Client: What is the target, and where does the binder sit?

Consultant: It is a pyridoxamine 5'-phosphate oxidase N-terminal domain-containing protein from the Terrabacteria group. The site is a largely hydrophobic sheet face with a charged patch and adjoining loops.

Client: Here is the target sequence: MSTEFPAAFQDLLEAQFATLATIGKDGGPQLTEVWFLFEDGKVKISLNDSRLKTKNLRARPQCSLFILDLANPFRYVDVRGTAVFEDDDDYEFAARVGAKYGADLRDHDGPDDRRVVVTIEPANVFAVDMNA

And the starting 84-residue minibinder: SKEEEARLVMTLETIRLYLKQVDKNMENLTEKEEEIVENIGKFYKFLEKLEDSFSPEVRKAMKKLKKILKKVQKKVEAHMKKKQ

Modelled complex:
Amino acid sequence: MSTEFPAAFQDLLEAQFATLATIGKDGGPQLTEVWFLFEDGKVKISLNDSRLKTKNLRARPQCSLFILDLANPFRYVDVRGTAVFEDDDDYEFAARVGAKYGADLRDHDGPDDRRVVVTIEPANVFAVDMNA
Amino acid sequence: SKEEEARLVMTLETIRLYLKQVDKNMENLTEKEEEIVENIGKFYKFLEKLEDSFSPEVRKAMKKLKKILKKVQKKVEAHMKKKQ
Repeated sequence: MSTEFPAAFQDLLEAQFATLATIGKDGGPQLTEVWFLFEDGKVKISLNDSRLKTKNLRARPQCSLFILDLANPFRYVDVRGTAVFEDDDDYEFAARVGAKYGADLRDHDGPDDRRVVVTIEPANVFAVDMNA
Repeated sequence: SKEEEARLVMTLETIRLYLKQVDKNMENLTEKEEEIVENIGKFYKFLEKLEDSFSPEVRKAMKKLKKILKKVQKKVEAHMKKKQ
């Protein structure tokens, strides 16, 4: 098992979105789509701090980011690990995410909302191609 | 294994979320999105051949996906004909 993002799957870092799995208070998974970046060898997510997914991660930081090759759904990377939070009160990280996706994340938020950076500290990275 | 099936459920749910976005934004459908929907269809047919070997959780996820996939496929086909 490896904690590094696999070289053969680096094209998936340009994926349109990924699916974040968080643990809800009943112990069940909550699955939502998120935008993400790969920086410093790790996947990082800009989250609005008011969302359920963010509250789940603060309470139960075990999570996974599932990056599917939508053009070839036999291929994916599943990054499993633990959420580590940083404040993004000035939206500097959110702006970098927005640049990747052609959007301004301030447009998605209310005036009193704040953003955080969630870095997934990887415990396991699974790369699968069902056709290989 | 349970972990492989969990990842398959993640695959199916990811596709379902994507198709919901395509459905909402059909007026702006791109050629890349048309190709992705076609490839999703091929992937789903592959899984249908193996459906009896899957857990109830995977089969439930497949059923949810089938509903939105059929809807989106019909709309994509109609959208392509309007371009002609």

How do they meet?

Consultant: The binder's first helix crosses the target's sheet around Phe66 and Leu68, while its second lies along the target loop from Leu70 to Phe74. Every structure and effect here comes from computation, not measurement.

Client: Are Met10→His and Phe43→Val together predicted to strengthen or weaken binding?

Consultant: To weaken it greatly. Binder Met10 originally rests against target Thr19, Leu31 and Phe66, and binder Phe43 against target Pro73, Phe74 and Met130. This candidate has no reliable placement, so lost hydrophobic contact is only a plausible cause.

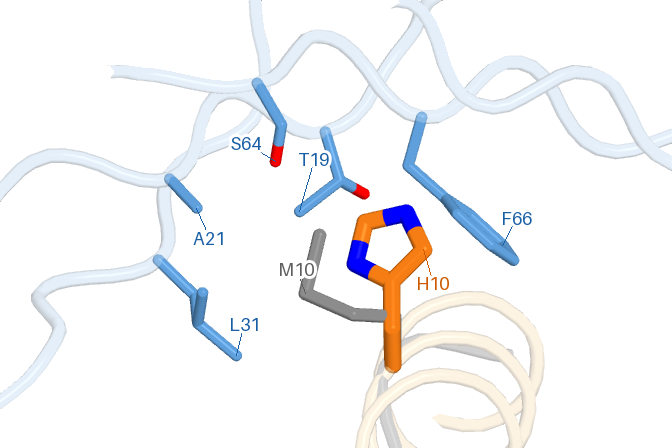
Met10→His is overlaid on the earlier pose, with the old side chain gray, the new orange, and target residues including Thr19, Leu31 and Phe66 blue. Each close-up shows one of several predicted models, with close polar atoms joined by dashes; only those that persist from model to model count as bonds in the text.

Client: Would Met10→Gly with Asn39→Val hurt how the binder sticks?

Consultant: Yes, it's predicted to hurt badly. Glycine removes the methionine side chain and can loosen a helix, while valine cannot reproduce binder Asn39's hydrogen bond to the target's Ala71 backbone. Either could matter, but the pose is uncertain.

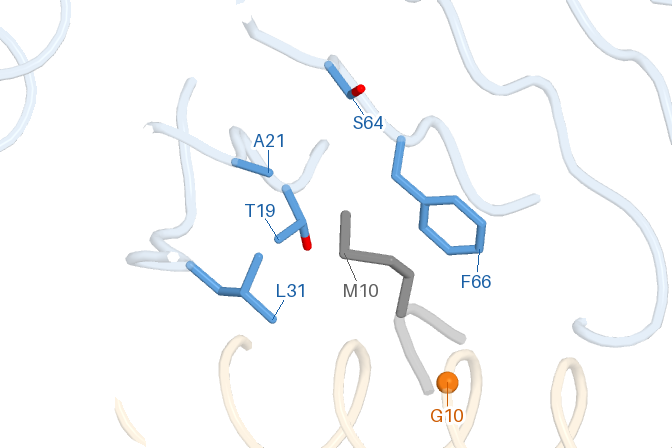
Met10→Gly is shown near target Thr19, Leu31 and Phe66.

Client: Is the binder improved by Arg7→His and Ile40→Ala?

Consultant: It appears so; predicted binding improves. Binder Arg7 hydrogen-bonds to target Tyr76 but sits near the similarly positive target Arg80. Histidine keeps that bond, adds others to target Asp78 and Arg80, and meets target Phe66 and Phe126, suggesting a better fit with less repulsion. Alanine gives up only a faint touch on the loop. Both swaps carry forward in the current lead.

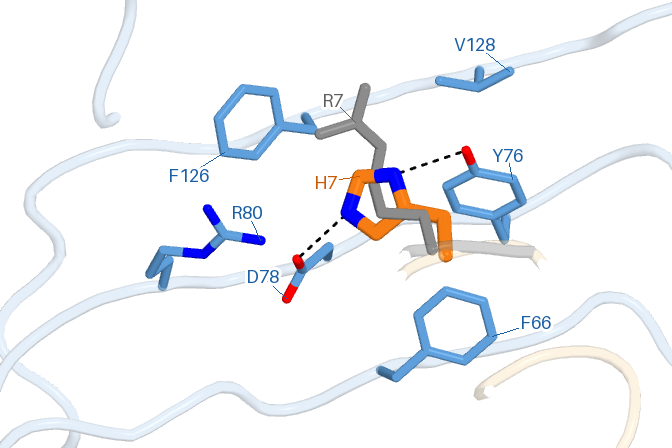
Arg7→His is shown among target Tyr76, Asp78, Arg80 and Phe126.

Client: Would Asn39→Leu with Phe46→Gly count as affinity maturation?

Consultant: No, predicted affinity erodes sharply. No dependable pose emerges, but leucine's side chain cannot hydrogen-bond to target Ala71, and glycine lacks the ring that lies against target Phe74.

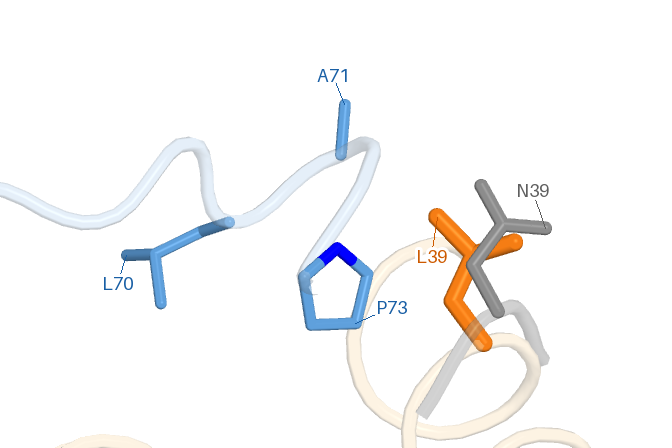
Asn39→Leu is shown beside target Leu70, Ala71 and Pro73.

Client: With Asn39→Ile and Phe43→Val, is it a stronger or weaker binder than the current lead?

Consultant: A much weaker one, as modelled. Isoleucine touches target Ala71 and Pro73 without the hydrogen bond, and valine reaches target Pro73 but not Phe74. Binder Thr14 also loses target Phe17. Being hydrophobic seems insufficient along this loop.

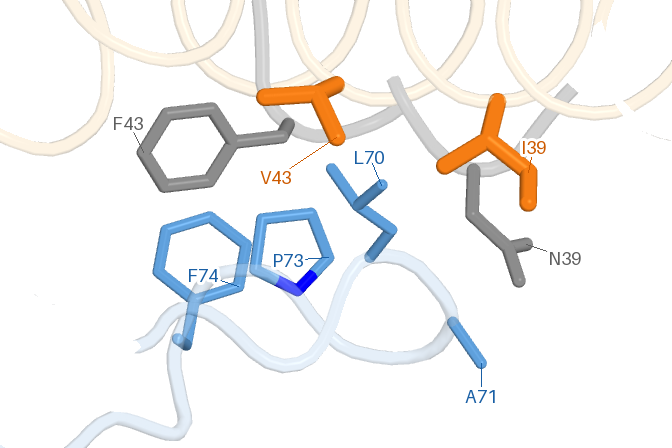
Asn39→Ile and Phe43→Val are shown with target Ala71, Pro73 and Phe74.

Client: How does Ala6→Arg with Ala40→Ile stack up against the current lead?

Consultant: Ahead of it in predicted binding. Binder Ala6 has no lasting contact, whereas arginine forms a salt bridge with target Asp78, despite target Arg80 nearby. The restored Ile40 only grazes the loop. Binder Thr14 gains target Phe66 and binder Gln21 gains target Phe17, while binder His7 loses its bond to target Arg80 and binder Met10 leaves target Leu31. The bridge may help, though neither swap is isolated. This candidate becomes the current lead.

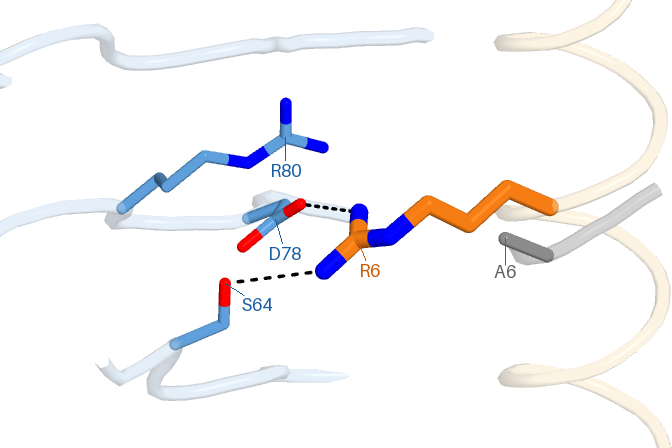
Ala6→Arg is shown near target Ser64, Asp78 and Arg80.

Client: Should His7→Ile with Tyr18→Phe strengthen or weaken binding?

Consultant: It is predicted to weaken it greatly. Isoleucine touches target Phe66 and Tyr76 but loses histidine's hydrogen bonds to target Tyr76 and Asp78. Phenylalanine keeps tyrosine's contacts with target Phe17 and Leu70. The lost bonds are suspects, though the missing hydroxyl may also matter.

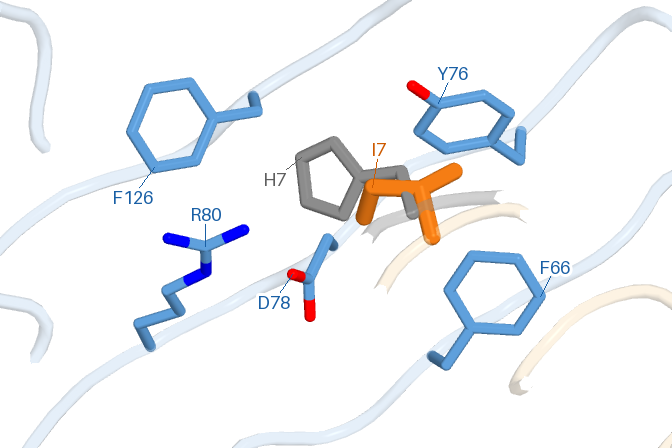
His7→Ile is shown with target Phe66, Tyr76 and Asp78.

Client: Would Arg6→Asn with His7→Lys hurt?

Consultant: Yes, a large loss is expected. Asparagine makes no stable contact. Lysine takes over the salt bridge to target Asp78, but loses the hydrogen bond to target Tyr76 and sits near positive target Arg80. A bridge alone apparently cannot replace the pair.

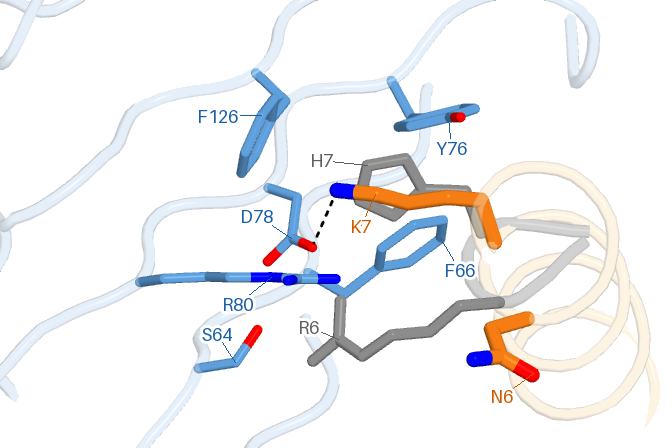
Arg6→Asn and His7→Lys are shown around target Tyr76, Asp78 and Arg80.

Client: Do Ile36→Glu and Glu51→Lys improve the binder?

Consultant: It appears not; predicted binding stays about the same. Glutamate keeps isoleucine's contact with target Leu70, perhaps through its hydrocarbon stem, and adds target Ala71. Binder position 51 has no persistent contact either way. The current lead stays.

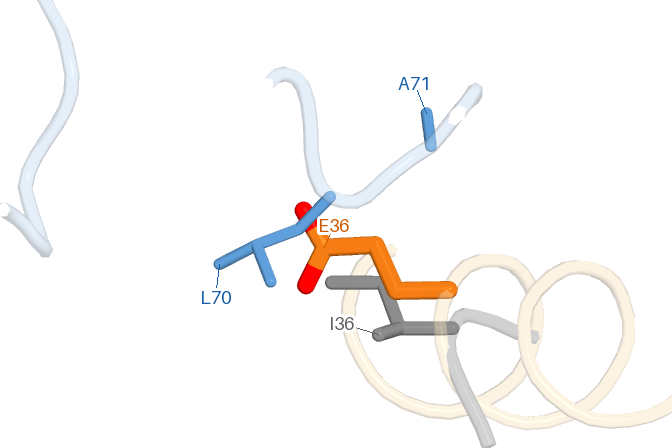
Ile36→Glu is shown beside target Leu70 and Ala71.

Client: Would Arg6→Met with Phe43→Leu mature affinity?

Consultant: No, computed affinity drops steeply. Methionine loses the bridge to target Asp78 and merely brushes Arg80. Leucine keeps target Pro73 but misses Phe74. New contacts elsewhere, including binder Lys42 with target Ala71, apparently fail to compensate.

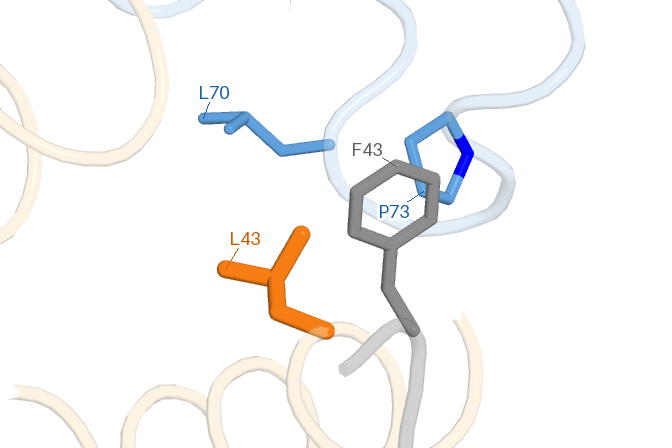
Phe43→Leu is shown near target Leu70 and Pro73, with the old binder overlaid on the new pose.

Client: Do Met10→Arg and Ile15→Ala make a stronger or weaker binder?

Consultant: A far weaker one, by prediction. In the current lead, Met10 meets target Phe66, and Ile15 meets target Leu68 and Pro73. Adding charge and removing bulk probably suit this oily surface poorly, but there is no trustworthy pose to confirm it.

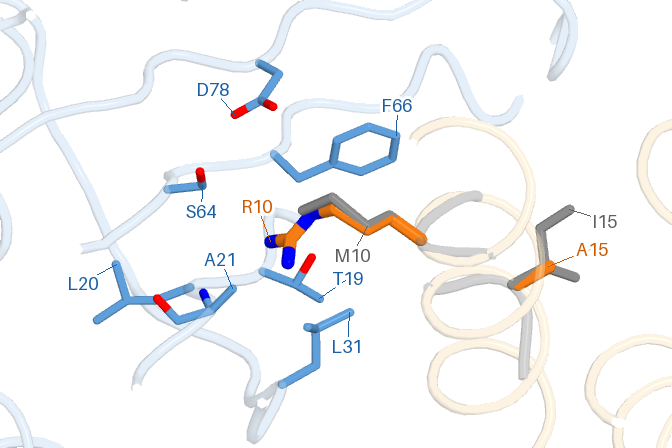
Met10→Arg and Ile15→Ala are overlaid on the earlier pose, with target Thr19, Leu31 and Phe66.

Client: How does His7→Asn with Phe46→Met compare with the current lead?

Consultant: Far behind in predicted binding. Asparagine may miss histidine's bonds to target Tyr76 and Asp78, and methionine offers target Phe74 no ring. With the placement unresolved, that remains inference.

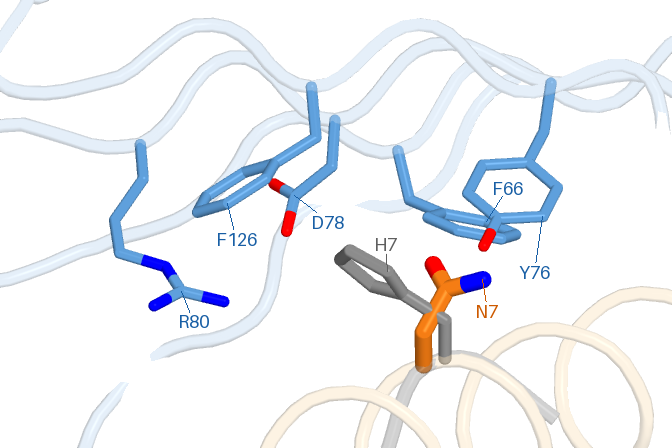
His7→Asn is overlaid on the earlier pose near target Tyr76, Asp78 and Phe126.

Client: Are Glu3→Tyr and His7→Tyr predicted to strengthen or weaken binding?

Consultant: To weaken it. Binder position 3 trades its salt bridge with target Arg80 for contact with target Tyr76 and Met130. Binder Tyr7 still hydrogen-bonds to target Asp78, but no longer to Tyr76. Aromatic bulk seems a poor exchange for those polar links.

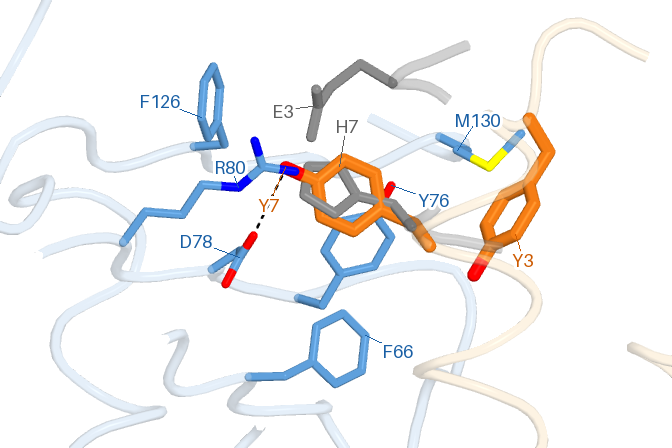
Glu3→Tyr and His7→Tyr are shown with target Tyr76, Asp78, Arg80 and Met130.

Client: Would Gln21→Phe with Ile36→Val hurt the binder's grip?

Consultant: Yes, it's predicted to. Phenylalanine loses glutamine's contact with target Phe17 and only skims target Gln16, while valine retains target Leu70. Binder Thr14 also sits less snugly against target Thr19 and Phe66, which may contribute.

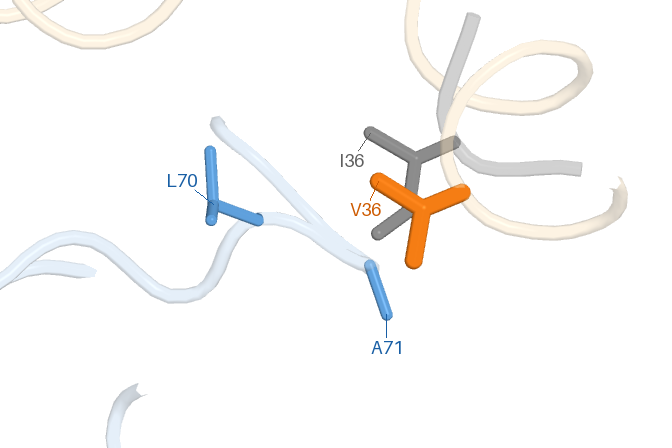
Ile36→Val is shown beside target Leu70 and Ala71.

Client: Is the binder improved by Arg6→Glu and Tyr18→Phe?

Consultant: It appears not; modelled binding worsens greatly. Glutamate could repel target Asp78, which arginine attracts. The pose is unreliable, however, and Tyr18→Phe again comes paired, so its share is unknown.

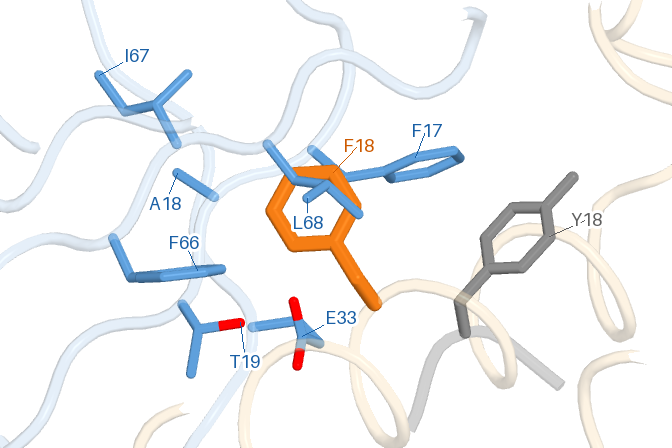
Tyr18→Phe is shown with target Phe17, Thr19 and Leu68.

Client: Would Arg6→Gln with Tyr18→Lys be affinity-maturing?

Consultant: No, expected affinity falls sharply. Glutamine hydrogen-bonds to target Arg80 instead of bridging to Asp78. Lysine still touches target Phe17 and Leu70, though without a ring, and binder Gln21 loses target Phe17. Either swap could be responsible.

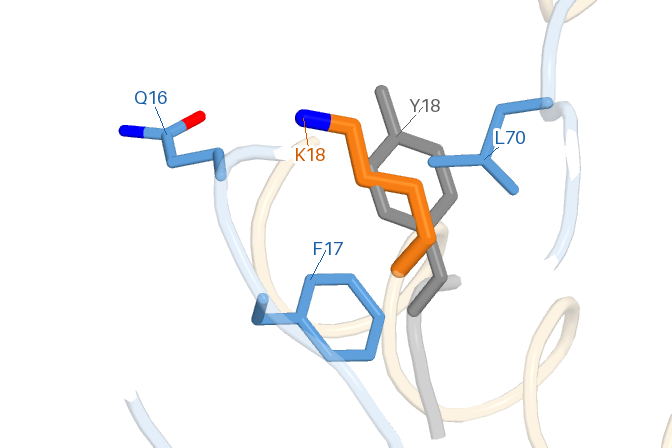
Tyr18→Lys is shown near target Gln16, Phe17 and Leu70.

Client: Which design is best overall?

Consultant: The one carrying Ala6→Arg and Arg7→His, with Ile40 restored. Together, those two swaps give far better predicted binding than the start.

Its sequence is: SKEEERHLVMTLETIRLYLKQVDKNMENLTEKEEEIVENIGKFYKFLEKLEDSFSPEVRKAMKKLKKILKKVQKKVEAHMKKKQ

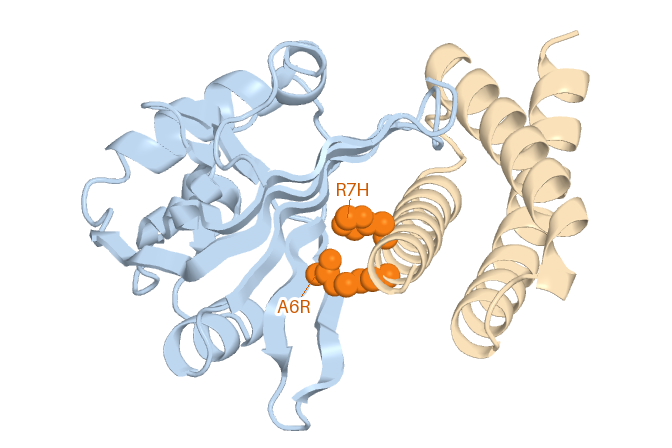
The whole final complex shows the target in pale blue and the binder in pale orange, with side chains that differ from the start as orange spheres.

Client: So what does this target want from a binder?

Consultant: The predictions favor matched polar groups early in the first helix: Glu3 for target Arg80, positive Arg6 for target Asp78, and a compact hydrogen-bonding ring, His7, for target Tyr76 and Asp78. Further along, they favor uncharged binder residues Met10, Thr11, Thr14, Ile15, Leu17, Tyr18 and Gln21 covering the target surface around Phe17, Phe66 and Leu68, with Thr14 hydrogen-bonding to target Thr19.

On the second helix, they favor Asn39 bonding to the target's Ala71 backbone, and aromatic Phe43 and Phe46 against target Phe74. Binder positions 36 and 51 look more tolerant.

They disfavor shrinking or charging the hydrophobic anchors, removing the positive charge at binder position 6, and trading hydrogen bonds for bulk. Because the swaps come in pairs, these individual preferences remain inferences.